Researcher: Our target is a DUF2007 domain-containing protein from Bacteroidota, and the binder is a nanobody. Residue numbers simply count along each chain, not by an antibody scheme.
Target sequence: MAANDWQMVFSTGQAYQAYIIKDLLKDHEIEAVVIDKQDSFYVTVGEIEVYVEAENVIKAKHLIKKADF
Starting nanobody: QVQLVESGGGSVQAGGSLRLSCAASGRTSGILVMAWFRQAPGKERENVAVIRWRDGRTYYAESVKGRFTISRDNAKNTVYLQMNSLKPEDTAVYYCAAKAVTYDYYGSPYVADYWGQGTQVTVSS

Folding the sequences together gives this model.
Amino acid sequence: MAANDWQMVFSTGQAYQAYIIKDLLKDHEIEAVVIDKQDSFYVTVGEIEVYVEAENVIKAKHLIKKADF
Amino acid sequence: QVQLVESGGGSVQAGGSLRLSCAASGRTSGILVMAWFRQAPGKERENVAVIRWRDGRTYYAESVKGRFTISRDNAKNTVYLQMNSLKPEDTAVYYCAAKAVTYDYYGSPYVADYWGQGTQVTVSS
Repeated sequence: MAANDWQMVFSTGQAYQAYIIKDLLKDHEIEAVVIDKQDSFYVTVGEIEVYVEAENVIKAKHLIKKADF
Repeated sequence: QVQLVESGGGSVQAGGSLRLSCAASGRTSGILVMAWFRQAPGKERENVAVIRWRDGRTYYAESVKGRFTISRDNAKNTVYLQMNSLKPEDTAVYYCAAKAVTYDYYGSPYVADYWGQGTQVTVSS
């Protein structure tokens, strides 16, 4: 079984930023998922989070930093 | 597929304590978030507490802050809800829930919600 954990690599108060990051990562063959803390699963309205598989965390964080958000 | 099983519910007098447990099994490697919800008779289900799986960050409903604590077992796929200073208005069925990554038939990941069957908590005055 390969690395199965997903880690947060980006957090934002603006949903469009999360999807820009997801698209950027997809362009580099890194799949990402987004959790919106505004759904009923959360007790407080909060940030939108982008997760990648653990094996991709370092590369993903590098790409995000390079994009200068 | 994630299966969630709650335990620890029961009856207690106001001011008492209970500890709920939720054991996760199946494809647990993709769990991102676990949470407790509750539903009192005639009311909508409401979120009580949330824990982010990897870093342990927590969030609480205002009505339970300072009285309830969500935590996880360092060694297992289990979360707990320690409920102190219980009040009659805490009476409800408590549900464990999780957000976890799964995959569609094209192999693309997405986040799905999973629910336990619930455990009854009854607080008498």
How does this starting design sit?

Modeller: All three CDRs touch the target, with some help from the framework. From CDR1, the binder's Leu32 packs on target Trp6, Ile35 and Tyr51, while Val33 and Ala35 pack on target Phe41. In CDR2, Arg52 forms a salt bridge with target Glu49 and Arg54 forms one with target Asp5. In CDR3, Lys99 pairs with target Asp39, and Val101, Tyr103 and Pro109 all pack on target Trp6. Poses and binding changes alike come from a structure prediction model's view of the interface; none is a lab measurement.

Researcher: Start in CDR1, then. What does p.Val33Tyr do, putting a large aromatic where a small aliphatic side chain sits?

Modeller: This mutant ranks higher than the parent sequence, so the swap is carried forward. Val33 packs only on target Phe41. Tyr33 packs instead on target Ile35, Tyr42 and Glu49, and hydrogen-bonds to Lys37 and Glu49. Tyrosine's greater size and its polar hydroxyl probably both help, since this patch mixes greasy and charged residues.

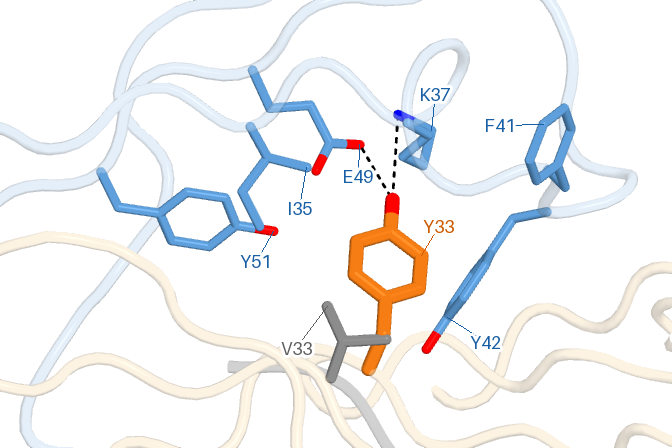
p.Val33Tyr beside target Ile35, Lys37, Phe41, Tyr42 and Glu49, with the old side chain in gray, the new one in orange and the target's residues in blue. Only one of the repeated predictions is pictured each time, with dashes for its possible hydrogen bonds; the discussion ignores those that don't recur across predictions.

Researcher: With Tyr33 in the parent sequence, move to CDR3. How does p.Lys99Ile fare, trading a positive charge for a greasy side chain?

Modeller: Computed binding goes down, and the parent sequence stands. Its Lys99 packs on target Tyr42, whereas Ile99 packs on target Phe41. Elsewhere, the binder's Ile31 loses its backbone hydrogen bond to target Asn4. Isoleucine can still pack but carries no charge, a likely drawback with target Asp39 close by.

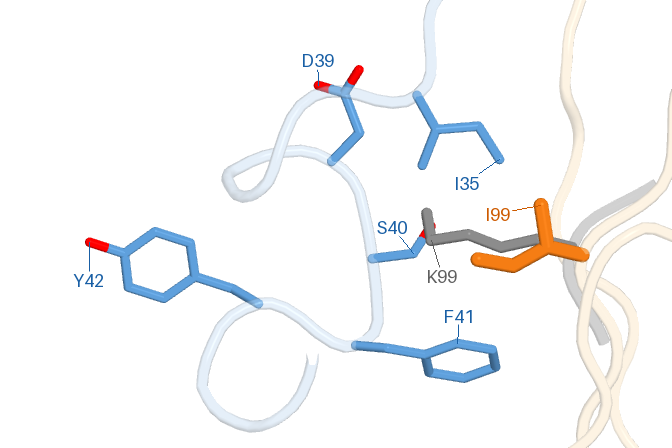
p.Lys99Ile near target Asp39, Phe41 and Tyr42.

Researcher: Further along CDR3 there is p.Val111Thr, nearly the same size but more polar. What happens?

Modeller: The swap is computed to be unfavorable, so Val111 stays. It packs on target Val33 and Ile35, and Thr111 keeps only the Val33 contact. Threonine's polarity is probably a poor match for these two aliphatic neighbors.

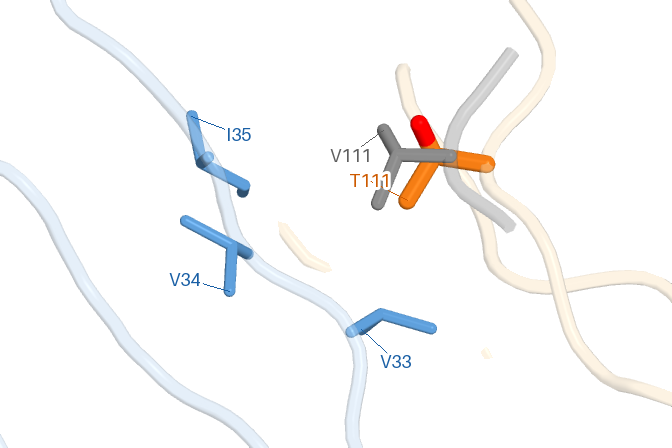
p.Val111Thr against target Val33, Val34 and Ile35.

Researcher: What about p.Tyr103Arg, also in CDR3, which replaces an aromatic ring with a positive charge?

Modeller: Predicted binding is about level with the parent sequence, which is kept. Tyr103 packs on target Trp6; Arg103 gives that up and forms a salt bridge with target Glu53. The new charge pairing seems to make up for the lost aromatic packing, without clearly exceeding it.

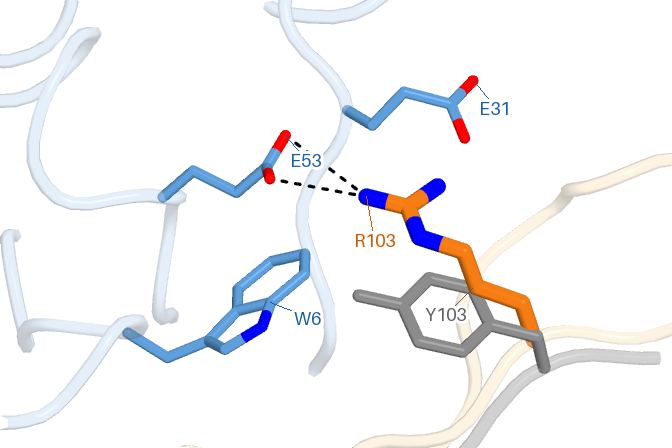
p.Tyr103Arg between target Trp6 and the acidic Glu31 and Glu53.

Researcher: Next to Lys99 is a small residue. Does p.Ala98Leu, which adds greasy bulk, change the ranking?

Modeller: It ranks lower, and the parent sequence is unchanged. Ala98 has no lasting contact with the target, and Leu98 manages only a glancing one with target Phe41. The contacts don't show why this costs anything, so the cause stays open.

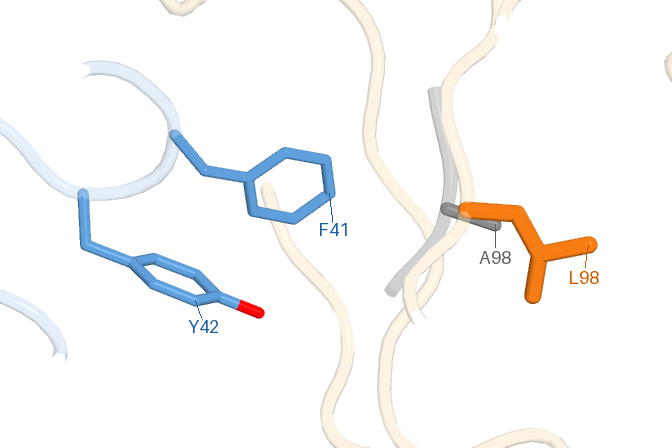
p.Ala98Leu near target Phe41 and Tyr42.

Researcher: Over in CDR2, p.Trp53Ile exchanges a big aromatic for a smaller aliphatic. What is the result?

Modeller: No real change in computed binding, so the parent sequence keeps Trp53 for now. Either side chain makes only slight contact with target Asn4. With so little touching the target before or after, a flat result is unsurprising.

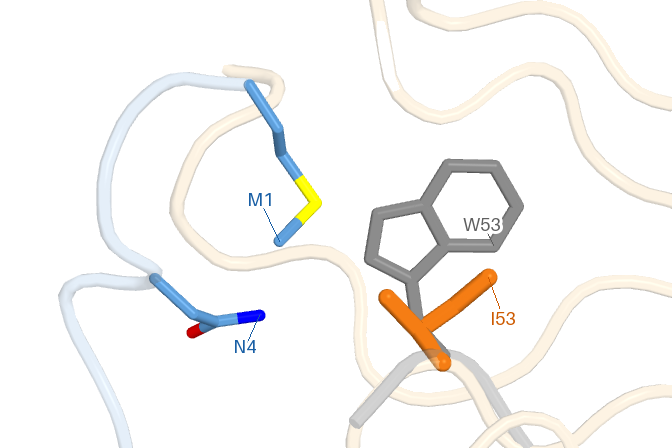
p.Trp53Ile at the edge of the interface, near target Met1 and Asn4.

Researcher: Now three neighboring CDR1 residues together: p.Ile31Met+p.Leu32Phe+p.Tyr33Arg. How does that mutant do?

Modeller: Predicted binding is far weaker, and all three swaps are dropped. In the parent sequence, Ile31 makes a backbone hydrogen bond to target Asn4, Leu32 packs on target Ile35 and Tyr51, and Tyr33 makes its mixed set of contacts. The mutant has no pose reliable enough to read new contacts from. Putting a positive charge at 33, near target Lys37, may hurt, but the three swaps can't be separated here.

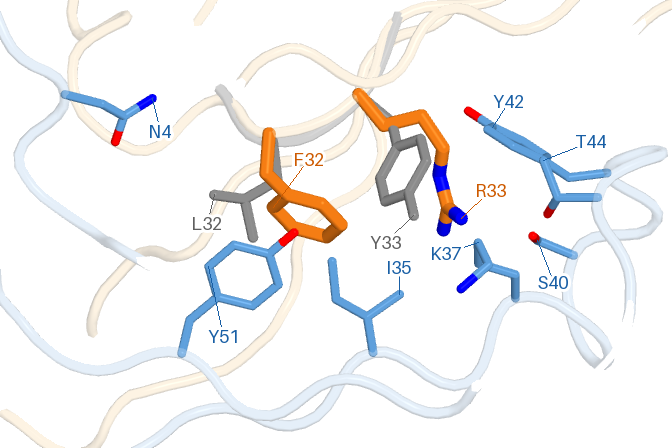
p.Leu32Phe and p.Tyr33Arg from the triple mutant, laid onto the earlier pose near target Ile35, Lys37, Tyr42 and Tyr51.

Researcher: And position 33 on its own, with another aromatic: p.Tyr33Trp?

Modeller: This too is computed to be strongly unfavorable, so Tyr33 remains. Its packing on target Ile35, Tyr42 and Glu49, and its hydrogen bonds to Lys37 and Glu49, have no trustworthy counterpart in the mutant, whose pose is too uncertain to interpret. Tryptophan is aromatic but bulkier, and that extra size may be more than the site accepts.

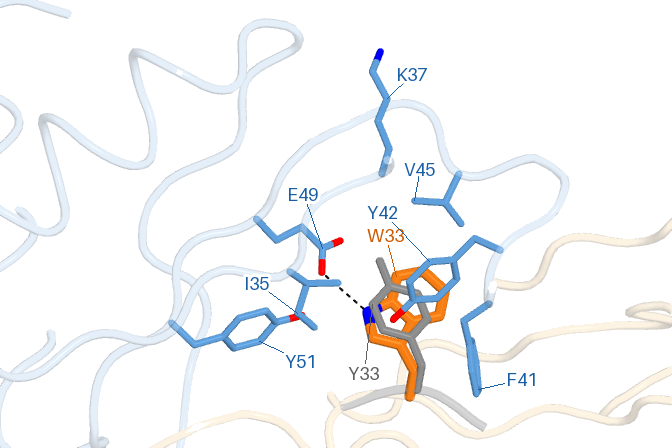
p.Tyr33Trp among target Ile35, Lys37, Tyr42 and Glu49.

Researcher: Back to CDR3 position 103, this time with p.Tyr103His, a smaller and more polar ring. Where does it land?

Modeller: Lower than the parent sequence, which still holds Tyr103. The tyrosine packs on target Trp6, while His103 finds no stable partner on the target. Histidine probably offers too little here: less aromatic surface than tyrosine, and a less dependable positive charge than arginine.

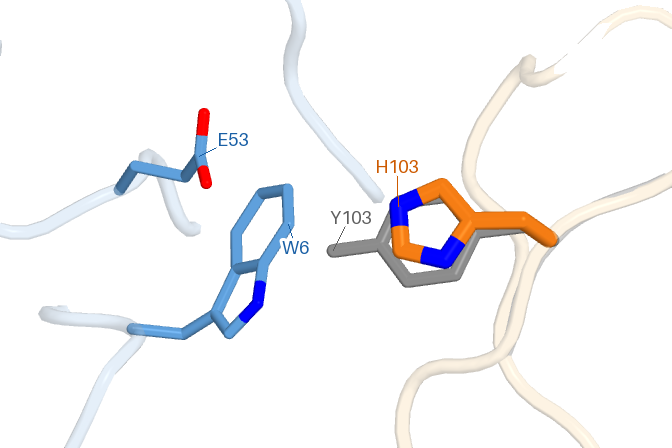
p.Tyr103His facing target Trp6 and Glu53.

Researcher: Suppose three CDR3 swaps are combined, p.Lys99Ile+p.Tyr103Arg+p.Val111Thr. Does the set behave differently from its parts?

Modeller: Not in any helpful way: the mutant ranks lower, and the parent sequence stays. Ile99 again packs on target Phe41 rather than Tyr42, and Thr111 again loses target Ile35. Arg103 again trades Trp6 for a salt bridge with Glu53. Alone, the swaps at 99 and 111 are each predicted to weaken binding and the one at 103 is neutral, so the combined result is in keeping with its parts.

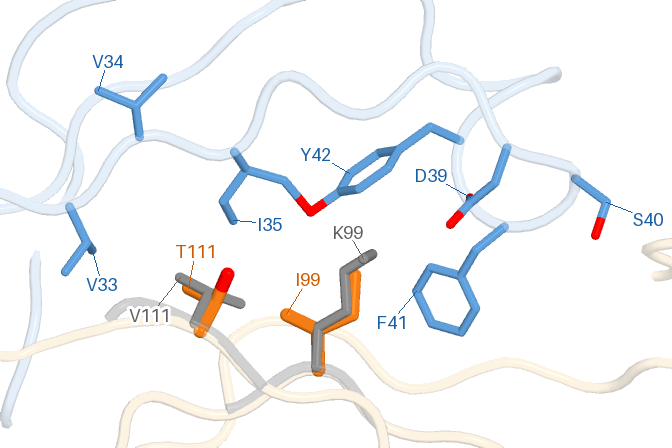
p.Lys99Ile and p.Val111Thr from the triple mutant, near target Val33, Ile35, Asp39, Phe41 and Tyr42.

Researcher: CDR3 also holds a proline. What does p.Pro109Arg do, with its long, charged side chain?

Modeller: Computed binding goes down sharply, and Pro109 is kept. The proline packs on target Trp6, Glu31 and Val33. Although Glu31 could in principle attract an arginine, the mutant gives no dependable pose. A long charged side chain may simply be a poor replacement for a compact one beside Trp6 and Val33.

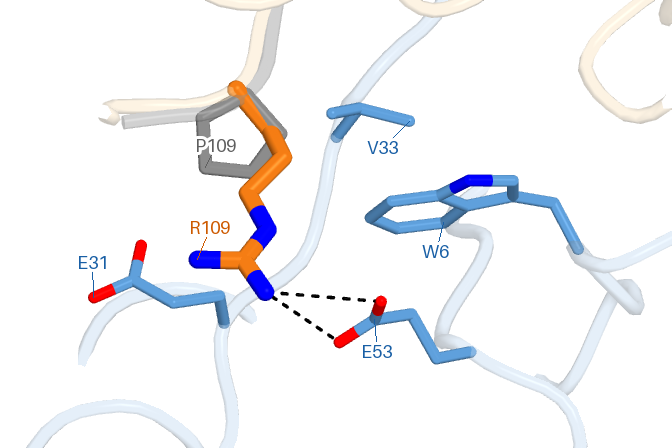
p.Pro109Arg near target Trp6, Glu31 and Val33.

Researcher: Its neighbor next: how does p.Tyr110Asn rank, losing an aromatic ring for a small polar group?

Modeller: Lower, so the parent sequence is retained. Both Tyr110 and Asn110 make only slight contact with target Val33. The visible difference is indirect: the binder's Val101 no longer packs on Val33. That is a modest clue, not a full explanation.

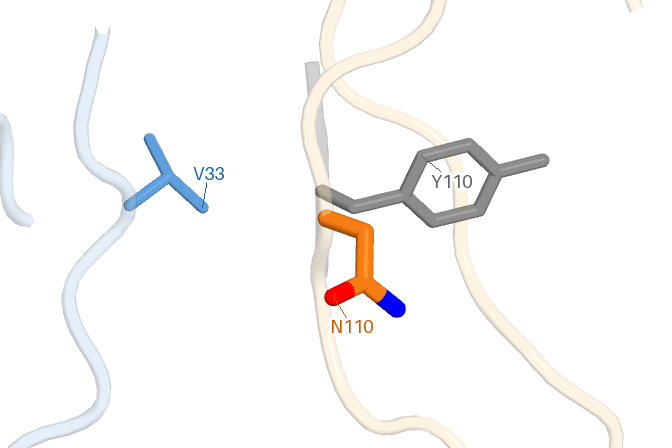
p.Tyr110Asn beside target Val33.

Researcher: Here is a mutant spanning all three CDRs: p.Gly30Ser+p.Trp53Ile+p.Tyr103Arg. What do the predictions say?

Modeller: Predicted binding is stronger, and all three swaps join the parent sequence. Gly30 lightly touches target Asn4 and Trp6, and Ser30 adds an equally light touch on Asp5. Ile53 still only grazes Asn4. Arg103 replaces packing on Trp6 with salt bridges to both Glu31 and Glu53, a sensible match of opposite charges. Still, the swaps at 53 and 103 are each neutral alone, and the one at 30 is never tested alone, so the gain belongs to the set.

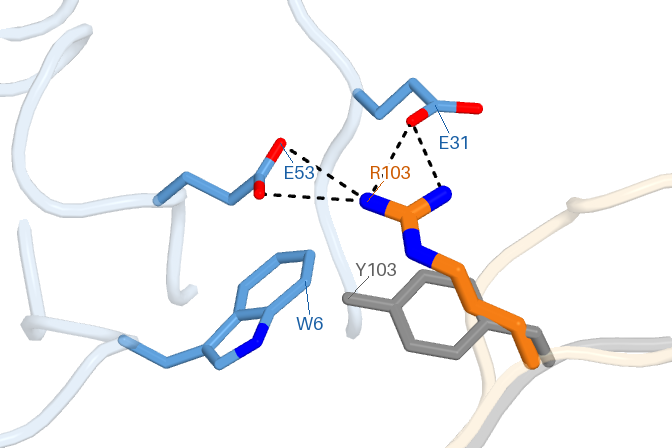
p.Tyr103Arg from the triple mutant, near target Trp6, Glu31 and Glu53.

Researcher: In that new parent sequence, consider p.Tyr110Pro. What does it do?

Modeller: It is computed to be very unfavorable, and Tyr110 stays. The light touch on target Val33 disappears, and the binder's Tyr33 stops packing on target Tyr42. Meanwhile Ile53, Asn74 and Asn77 of the binder pick up contacts with target Met1, which evidently don't compensate. Losing one slight contact at 110 can't account for so large a drop.

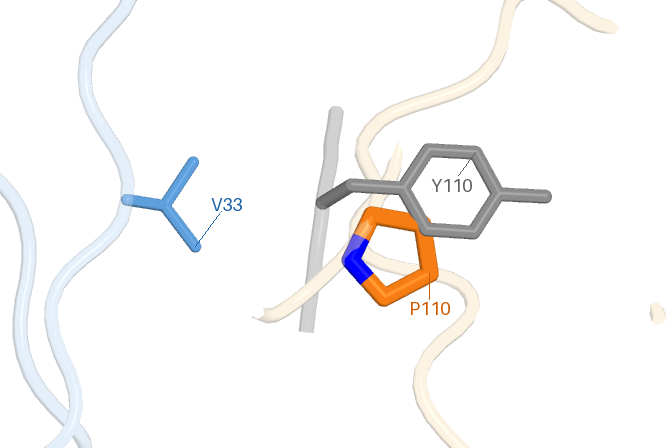
p.Tyr110Pro near target Val33.

Researcher: Another combination, one swap per CDR: p.Ser30Asn+p.Arg54Lys+p.Pro109Gly. How does it compare?

Modeller: It ranks far lower, so none of the three is kept. Asn30 loses the light touch on target Asn4, while Lys54 packs on target Met8 just as Arg54 does. Gly109 loses the proline's packing on Trp6, Glu31 and Val33, leaving a backbone hydrogen bond to Glu31. The binder's Ala35 and Ala97 also stop packing on target Phe41. The lost side chain at 109 is the most visible change, but no single-swap mutant isolates its share.

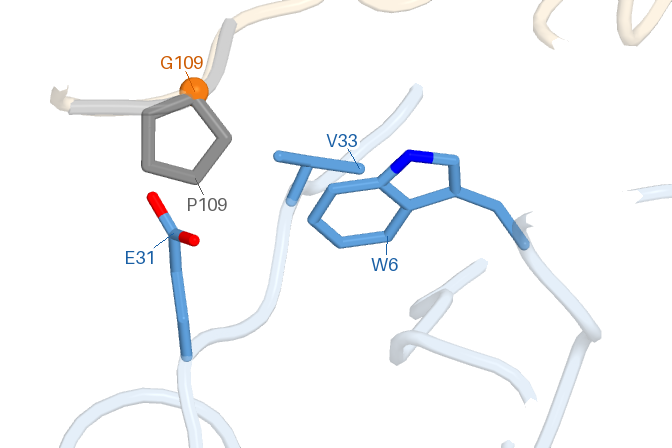
p.Pro109Gly from the triple mutant, by target Trp6, Glu31 and Val33.

Researcher: What about reversing the charge at 99 with p.Lys99Asp?

Modeller: Predicted binding barely moves, and the parent sequence keeps Lys99. The lysine forms a salt bridge with target Asp39 and packs on Phe41; Asp99 forms one with target Lys37 instead. Several binder contacts with Phe41 and Tyr42 are lost, yet the ranking holds. A likely reason is that the target offers both charges here, so either sign finds a partner.

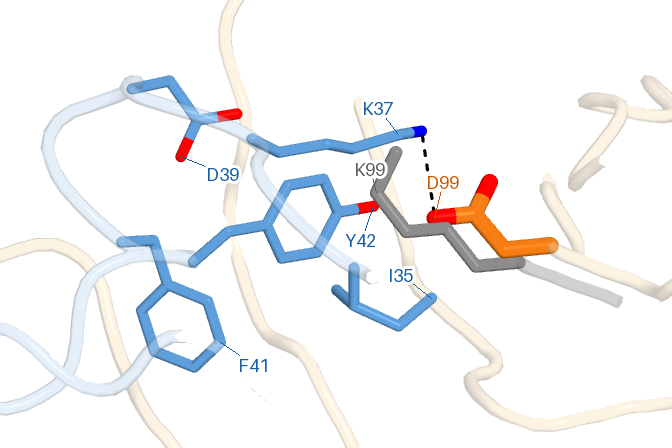
p.Lys99Asp between target Lys37 and Asp39, with Phe41 and Tyr42 nearby.

Researcher: So which sequence is the overall best, and how does it compare with the start?

Modeller: It is the starting nanobody with p.Gly30Ser+p.Val33Tyr+p.Trp53Ile+p.Tyr103Arg. It ranks far higher than the start, though its modelled interface is only moderately confident.
Best design: QVQLVESGGGSVQAGGSLRLSCAASGRTSSILYMAWFRQAPGKERENVAVIRIRDGRTYYAESVKGRFTISRDNAKNTVYLQMNSLKPEDTAVYYCAAKAVTRDYYGSPYVADYWGQGTQVTVSS

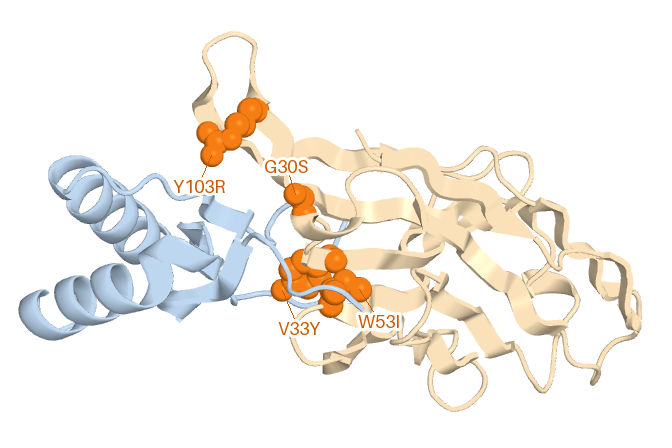
The whole final complex, target in pale blue and binder in pale orange, with the side chains that differ from the start as orange spheres.

Researcher: What, then, does this target want from a binder?

Modeller: The predictions favor a greasy core with well-placed charges around it. At 33, they favor tyrosine, which packs on the target and hydrogen-bonds to Lys37 and Glu49; valine ranks lower and tryptophan much lower, while arginine fails only in company. At 111, valine suits the aliphatic Val33 and Ile35 better than threonine does.

Position 99 favors a charge of either sign, lysine for Asp39 or aspartate for Lys37, over isoleucine. At 103, arginine can pair with Glu31 and Glu53, but alone it only equals tyrosine on Trp6; histidine does neither job and ranks lower.

Pro109 is best left alone: arginine is strongly disfavored, and glycine appears only in a poor combination. Keeping Ala98 and Tyr110 is also favored, though the contacts explain neither well. Position 53 tolerates tryptophan or isoleucine, and serine at 30 is unproven by itself. The things to avoid are excess bulk at 33, an uncharged side chain at 99, and polar or charged replacements where the binder packs on Trp6, Val33 and Ile35, unless, as with Arg103, the new charge finds an acidic partner.